Client: The target is a conserved protein from Tepidicaulis, and the sequence may be one domain of it.

Target sequence: MPSPIPVMAARWKEAWESLDPDRIADLYAPDAKHKSSVVARLAPEAKDNTLNGREEIRAYAKKVAGNISSFRADIIGVVTEGNKAAVEYWRVRNGEKAQRARVLELIEWEGEYLTDVRVYHE

Starting minibinder: EEEEEEEEEEEEEESEAAARRRFRRILKAMERRGGFSMDEKERRLVMKLLAKILEEDRRRREEEEE

A model of the two together, with the target as the first chain:
């Protein structure tokens, strides 16, 4: 197959690029955690930049979808070990390639559900 | 801290050690902005990703030695 990307990373990318809050949230286990400094900007009530649970993640995804017209995660590299992966990608919002940001995302899953996502960006 | 950054790391050949120091600086900056650090398992995984990226970058440079 031409893509070395693990299934869960591909599903994560596809869901976020859809900007559908329900597709995004439904990838996460009911008690999953999503942590990112961007969380503080859109959800300042979140403690320690952390969304706890699928429903907080759904609410956050709604805010993201309401604030941008498109999202792309153009993957630079992926390494997988067991049920964890590290993904480096260019985050492109609204088709603005000149304004892209380099992002490192650590994802963990159990079965078909994400359980922990930690996002680091430049 | 500044003296280590002023030593000739950028201007000679990009050695694996120099690339690892640059990558570590980038990771520290990312952790600072996020307000949280990676645990040991996560760090090990990220270092594997770095090794993959460094190998690709080295191959690109070898192609540019024309």
């Amino acid at each position: 197959m031409p893509s070395p990307i693990p299934v869960m990373a591909a599903r994560w990318k596809e869901a976020w690029e859809s900007l559908d809050p329900d597709r995004i949230a439904d990838l996460y286990a009911p008690d999953a955690k999503h942590k990112s400094s961007v969380v503080a900007r859109l959800a300042p009530e979140a403690k320690d930049n952390t969304l706890n649970g699928r429903e907080e993640i759904r609410a956050y995804a709604k805010k993201v979808a309401g604030n941008i017209s498109s999202f792309r995660a153009d993957i630079i590299g992926v390494v997988t070990e067991g049920n964890k992966a590290a993904v480096e990608y260019w985050r492109v919002r609204n088709g603005e390639k000149a304004q892209r940001a380099r992002v490192l995302e650590l994802i963990e899953w159990e079965g078909e559900y994400l359980t922990d996502v930690r996002v680091y960006h430049e | 801290e500044e003296e280590e950054e002023e030593e000739e790391e950028e201007e000679e050949e990009e050695s694996e050690a120099a690339a690892r120091r640059r990558f570590r600086r980038i990771l520290k900056a990312m952790e600072r902005r996020g307000g949280f650090s990676m645990d040991e398992k996560e760090r090990r995984l990220v270092m594997k990703l770095l090794a993959k990226i460094l190998e690709e970058d080295r191959r690109r440079r070898e192609e540019e030695e024309e």

Both the structures and the verdicts here are computed: they reflect predicted interface quality, and no experiment stands behind them.

The first variant carries Met30→Leu in helix 2 and Leu49→Val in helix 3. How does it fare?

Consultant: The pair is expected to hurt. In the starting design, Met30 lies against target Tyr120, His121 and Glu122, while Leu49 covers Gly77, Val78, Val79 and Ala86. The variant gives no reliable binding arrangement, so its new contacts can't be read. Valine is smaller than leucine and may fill the patch less well, but the two mutations aren't separated. The starting design remains the working design.

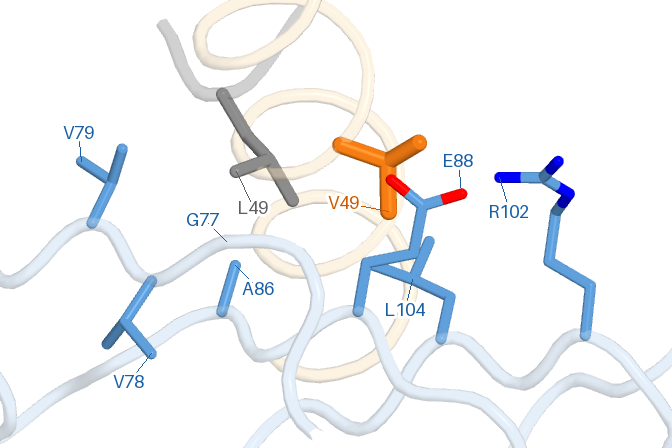
Binder Leu49 (gray) and its replacement Val (orange), laid onto the earlier pose, beside target Val78, Val79 and Ala86 (blue). Each close-up shows one of several predicted models, with close polar atoms joined by dashes; only those that persist from model to model count as bonds in the text.

Client: Next, Glu1→Asp at the binder's far end and Gly34→Asn near the end of helix 2?

Consultant: This variant is predicted to be advantageous, and both mutations carry forward. Residue 1 has no steady target contact before or after. Gly34 offers only a backbone hydrogen bond to target Asn49. Asn34 instead hydrogen-bonds to target Ser37 and to the backbone of His121, and rests on Tyr120. A polar side chain where there was none plausibly accounts for the gain.

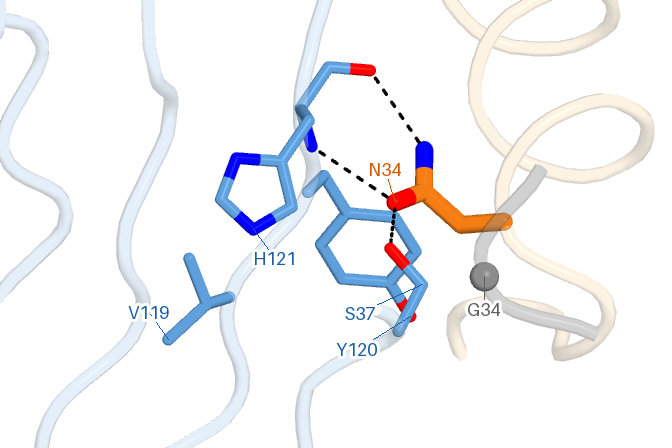
Gly34→Asn in the binder, near target Ser37, Tyr120 and His121.

Client: What about Glu42→Arg and Leu49→Ile, both in helix 3?

Consultant: Together they are predicted to be badly damaging. Glu42 forms a salt bridge with target Arg118 and touches Leu106, though target Glu108 sits close by with the same charge. Leu49 now also reaches Val87 and Glu88. No dependable pose emerges for the variant. Arg42 would put positive charge near Arg118, a likely problem, but the share due to Ile49 is unknown. The working design stands.

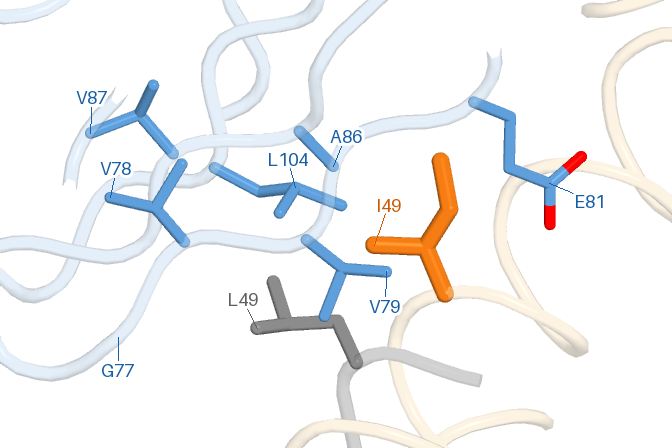
Leu49→Ile in the binder, near target Val78, Val79, Ala86 and Val87.

Client: And a triple change where helix 2 turns into helix 3: Phe36→Met, Ser37→Pro and Glu40→Pro?

Consultant: It is expected to help, and all three mutations join the working design. Phe36 packs against target Lys35, Arg118 and Tyr120; Met36 keeps Lys35 and Tyr120 and adds a backbone hydrogen bond to Tyr120. Ser37 gives up its own backbone bond to Tyr120, and Pro37 only grazes Arg118 and Tyr120. Residue 40 has no steady contact either way. These contacts roughly trade off, so they don't explain the improvement or say which mutation matters.

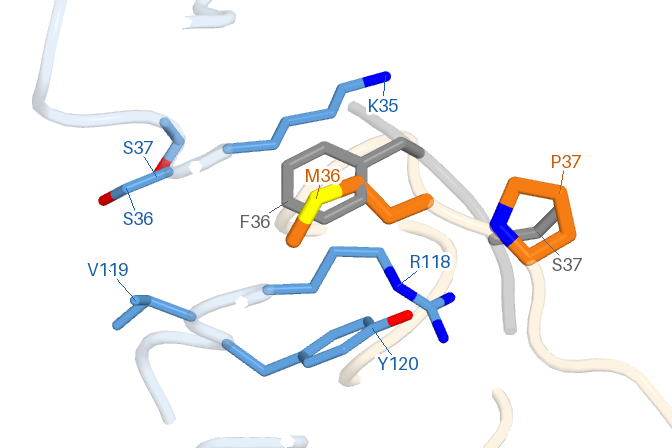
Phe36→Met and Ser37→Pro in the binder, near target Lys35, Arg118 and Tyr120.

Client: Suppose Glu42→Ile is combined with Ile53→His, further along helix 3?

Consultant: That variant is predicted to be severely damaging. Ile42 still touches target Leu106 but loses the salt bridge with Arg118. Ile53 packs on Ile76, Gly77 and Glu88; His53 keeps only Glu88, with a new hydrogen bond to it. The lost charge pairing is a plausible cause, though the two effects can't be split. Neither mutation is kept.

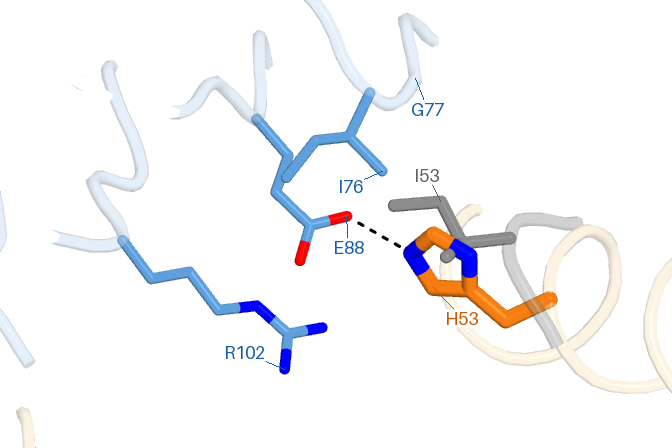
Ile53→His in the binder, near target Ile76, Gly77 and Glu88.

Client: Then Lys41→Glu with Ile53→Thr?

Consultant: Both are predicted to be tolerated, with essentially no change, so the working design stays as it is. Lys41 lightly touches target Glu81 and Lys84. Glu41 forms a salt bridge with Lys84 but sits near the like-charged Glu81. Thr53 keeps Ile76 and Glu88, loses Gly77 and gains a hydrogen bond to Glu88. Gains and losses may simply balance, and position 53 seems to accept a small polar group in this setting.

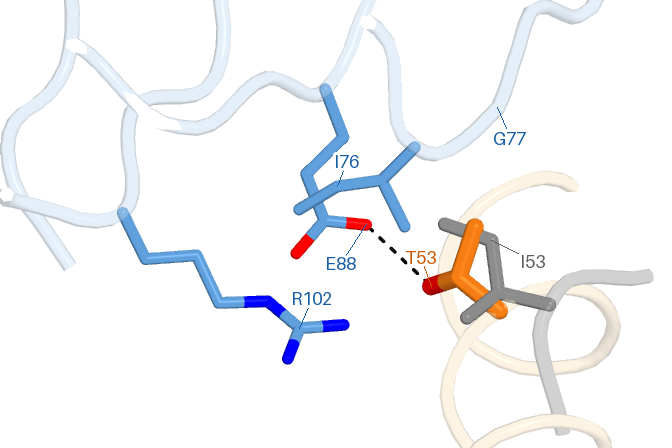
Ile53→Thr in the binder, near target Ile76, Gly77 and Glu88.

Client: How about Leu49→Arg plus Glu56→Lys?

Consultant: A large loss is predicted. Leu49 is surrounded mostly by nonpolar target residues (Gly77, Val78, Val79, Ala86, Val87), with Glu88 at hand, whereas Glu56 merely brushes Ile76. The model finds no trustworthy pose for the variant. A long charged side chain probably suits that nonpolar patch poorly. The working design is unchanged.

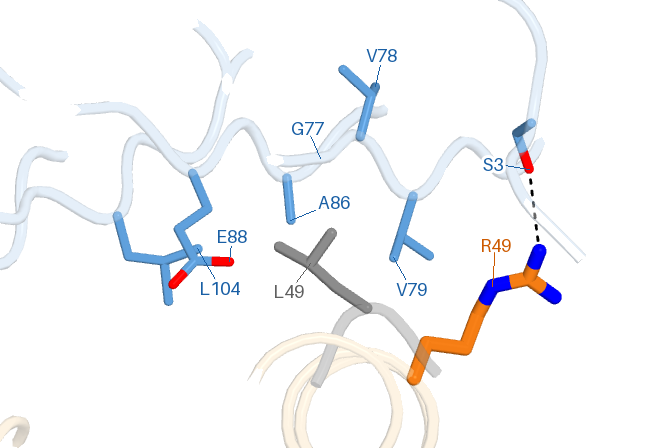
Leu49→Arg in the binder, near target Val78, Val79, Ala86 and Glu88.

Client: And Leu49→Gly with Glu56→Arg?

Consultant: Also expected to hurt greatly, and again without a reliable pose. Glycine has no side chain to cover the patch that Leu49 fills, which likely matters more than Glu56's faint touch on target Ile76, though the pair isn't separated. Neither mutation is adopted.

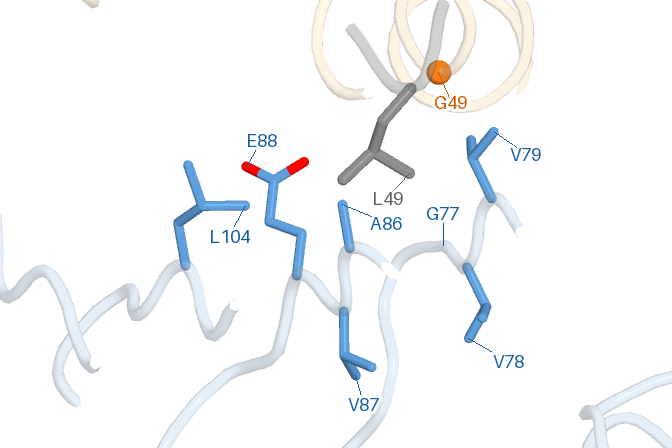
Leu49→Gly in the binder, near target Val79, Ala86 and Val87.

Client: Does an aromatic suit the loop? Take Met36→Trp, with Glu56→Leu.

Consultant: The variant is predicted to be strongly damaging, even though Trp36 touches more of the target: Lys35, Ser36, Asn49 and Tyr120. Nearby, Asn34 swaps its hydrogen bonds to Ser37 and the His121 backbone for one to the Val119 backbone. Leu56 has no steady contact. Tryptophan's bulk may disturb its neighbours, but the contacts alone don't account for so large a drop. Met36 and Glu56 stay.

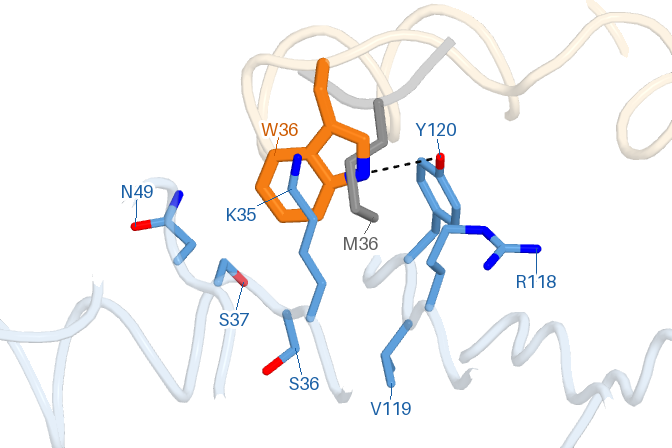
Met36→Trp in the binder, near target Lys35, Asn49 and Tyr120.

Client: A gentler pair: Glu42→Asp and Leu49→Val?

Consultant: It is still expected to hurt, and it isn't carried forward. Asp42 keeps the salt bridge with target Arg118, adds one with Lys84 and still touches Leu106. Val49 retains Gly77, Val79 and Ala86 but loses Val78, Val87 and Glu88. The smaller side chain at 49 is the likelier weakness, since the acid's pairing survives.

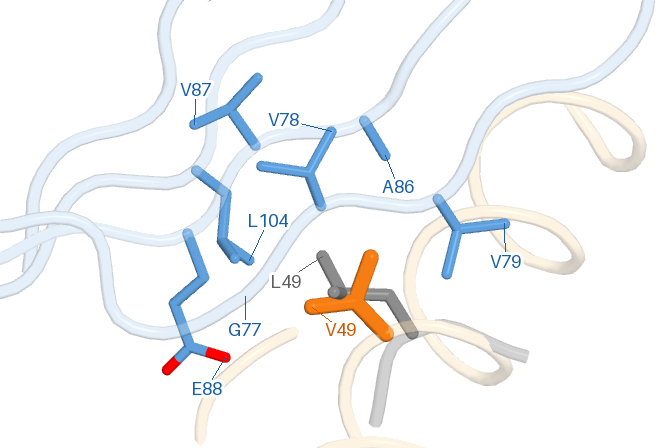
Leu49→Val in the binder, near target Val78, Val79, Ala86 and Val87.

Client: What if Arg33→Glu, in helix 2, accompanies Leu49→Gly?

Consultant: The prediction is heavy damage, with no dependable pose. Arg33's side chain hydrogen-bonds to the backbone of target His121 and packs on Glu122. Glu33 would set negative charge near Glu122, while Gly49 empties the nonpolar patch. Either could contribute, and the working design keeps both original residues.

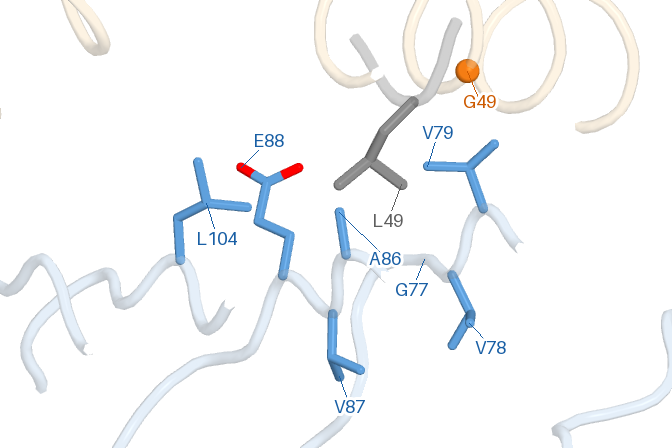
Leu49→Gly in the binder, near target Val78, Val79 and Ala86.

Client: Next, Asn34→Thr and Leu49→Asn?

Consultant: This variant is predicted to be very damaging too, and its pose can't be trusted. At risk are Asn34's hydrogen bonds to target Ser37 and the His121 backbone, along with Leu49's broad nonpolar contact. A polar Asn49 is probably a poor match for that patch; the effect of Thr34 can't be isolated. Both mutations are dropped.

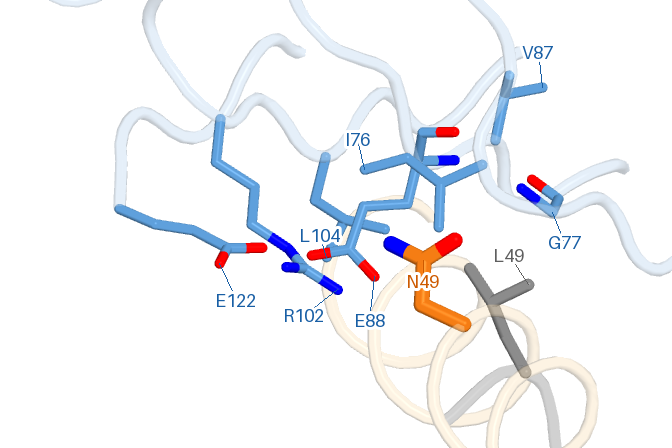
Leu49→Asn in the binder, laid onto the earlier pose, near target Gly77, Val87 and Glu88.

Client: And Arg33→Pro with Asn34→Gln, side by side in helix 2?

Consultant: Far worse, by prediction, and no clear pose results. Proline can't supply Arg33's charged, hydrogen-bonding side chain beside target His121 and Glu122, which may explain part of the loss. Gln34 is polar like asparagine but longer, and its own effect remains hidden. The working design holds.

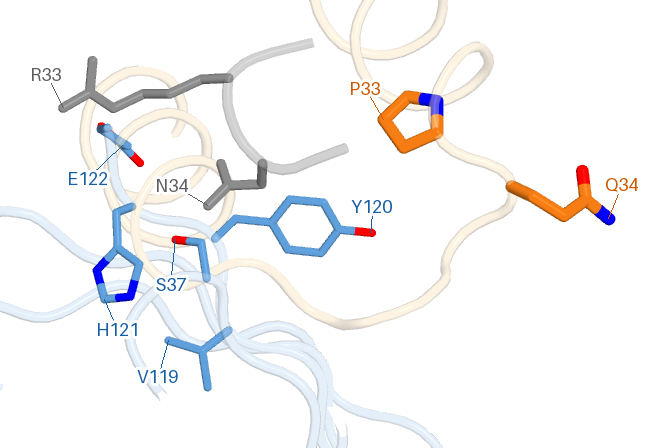
Arg33→Pro and Asn34→Gln in the binder, laid onto the earlier pose, near target Ser37, His121 and Glu122.

Client: Arg33→Tyr together with Met38→Asp in the loop?

Consultant: They are predicted to be highly damaging as a pair, with no settled pose. Tyr33 lacks arginine's positive charge near target Glu122. Met38 rests on Tyr120, and a charged aspartate is likely a poorer partner for that aromatic ring. Which mutation weighs more is unclear, and neither is kept.

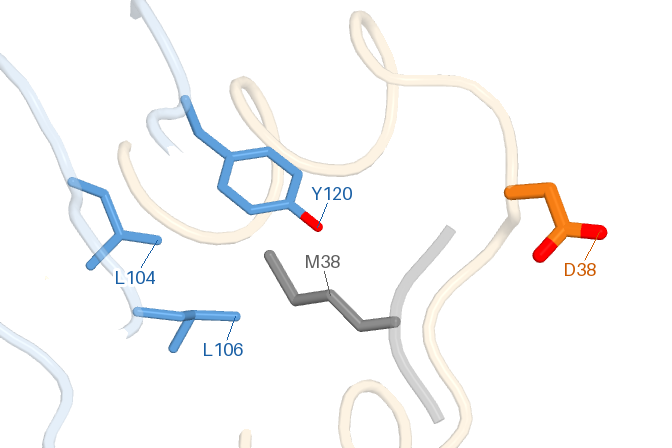
Met38→Asp in the binder, laid onto the earlier pose, near target Leu104, Leu106 and Tyr120.

Client: Now Ile26→Lys and Met30→Leu, both in helix 2?

Consultant: The pair is predicted to be advantageous and enters the working design. Ile26 has no steady target contact; Lys26 forms salt bridges with target Glu88 and Glu122, despite the like-charged Arg102 nearby. Leu30 keeps Met30's contacts with Leu104, Tyr120 and Glu122. The new charge pairing is the likelier source of the gain, though Leu30 isn't tested alone.

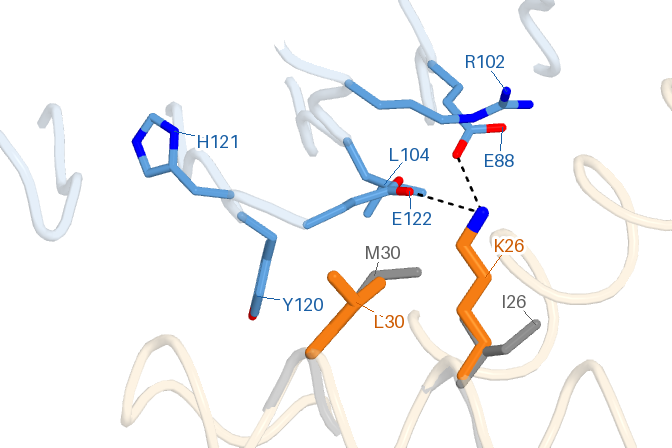
Ile26→Lys and Met30→Leu in the binder, near target Glu88, Leu104, Tyr120 and Glu122.

Client: Arg33→Leu with Met38→Glu?

Consultant: Severe harm is expected, again without a reliable pose. Leu33 can't replace arginine's hydrogen bond to the target His121 backbone or its charge near Glu122. Glu38 places an acid where Met38 meets Tyr120. The loss can't be divided between them, and the working design is untouched.

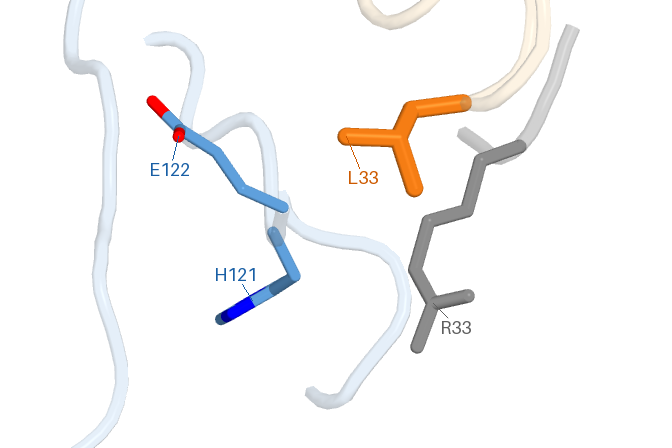
Arg33→Leu in the binder, laid onto the earlier pose, near target His121 and Glu122.

Client: Finally, Leu30→Met, which reverses an accepted mutation, with Leu49→Met?

Consultant: This one is predicted to be strongly damaging, so both leucines stay. Yet Met30 and Met49 touch the same target residues as the leucines they replace. Elsewhere, Lys26 loses its salt bridge with Glu88 and Arg33 its hydrogen bond to the His121 backbone, while Met38 gains Leu106 and Glu42 gains a salt bridge with Lys84. The contacts don't fully explain so large a loss.

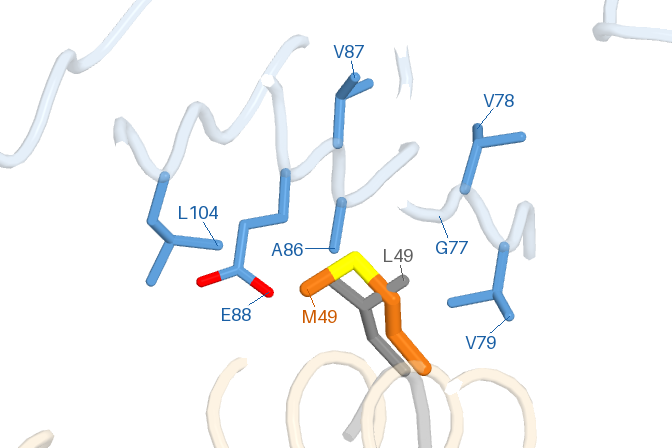
Leu49→Met in the binder, near target Val78, Val79, Ala86 and Val87.

Client: Which design ends up best?

Consultant: The one carrying Glu1→Asp, Ile26→Lys, Met30→Leu, Gly34→Asn, Phe36→Met, Ser37→Pro and Glu40→Pro. It is predicted to be far better than the start.

Final design: DEEEEEEEEEEEEESEAAARRRFRRKLKALERRNGMPMDPKERRLVMKLLAKILEEDRRRREEEEE

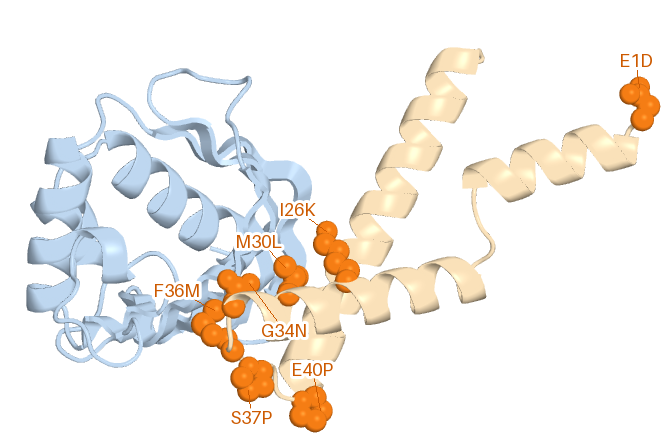
The whole final complex, with the target pale blue, the binder pale orange and the side chains that differ from the start shown as orange spheres.

Client: So what does this target want from a binder?

Consultant: The predictions favor a nonpolar core with polar and charged contacts around it. At 49, leucine is preferred against target Val78, Val79, Ala86 and Val87. Valine, isoleucine, methionine, glycine, asparagine and arginine all appear in losing variants, always with a second mutation, and methionine's failure shows that matching contacts isn't enough.

At 42, keep an acid facing Arg118; arginine and isoleucine both coincide with large losses. At 33, keep arginine beside His121 and Glu122, since glutamate, proline, tyrosine and leucine all fare badly in company. Asparagine at 34 is favored over glycine, while threonine and glutamine remain unresolved. Lysine at 26 suits Glu88 and Glu122, alongside leucine at 30.

In the loop, methionine at 36 works with the two prolines, and tryptophan is best avoided. Methionine at 38 looks safer against Tyr120 than an acid. Position 53 is more forgiving: threonine is tolerated, though histidine sits in a losing pair. Leu45, Val46 and Lys52 also make contacts in the model, but no variant tests them.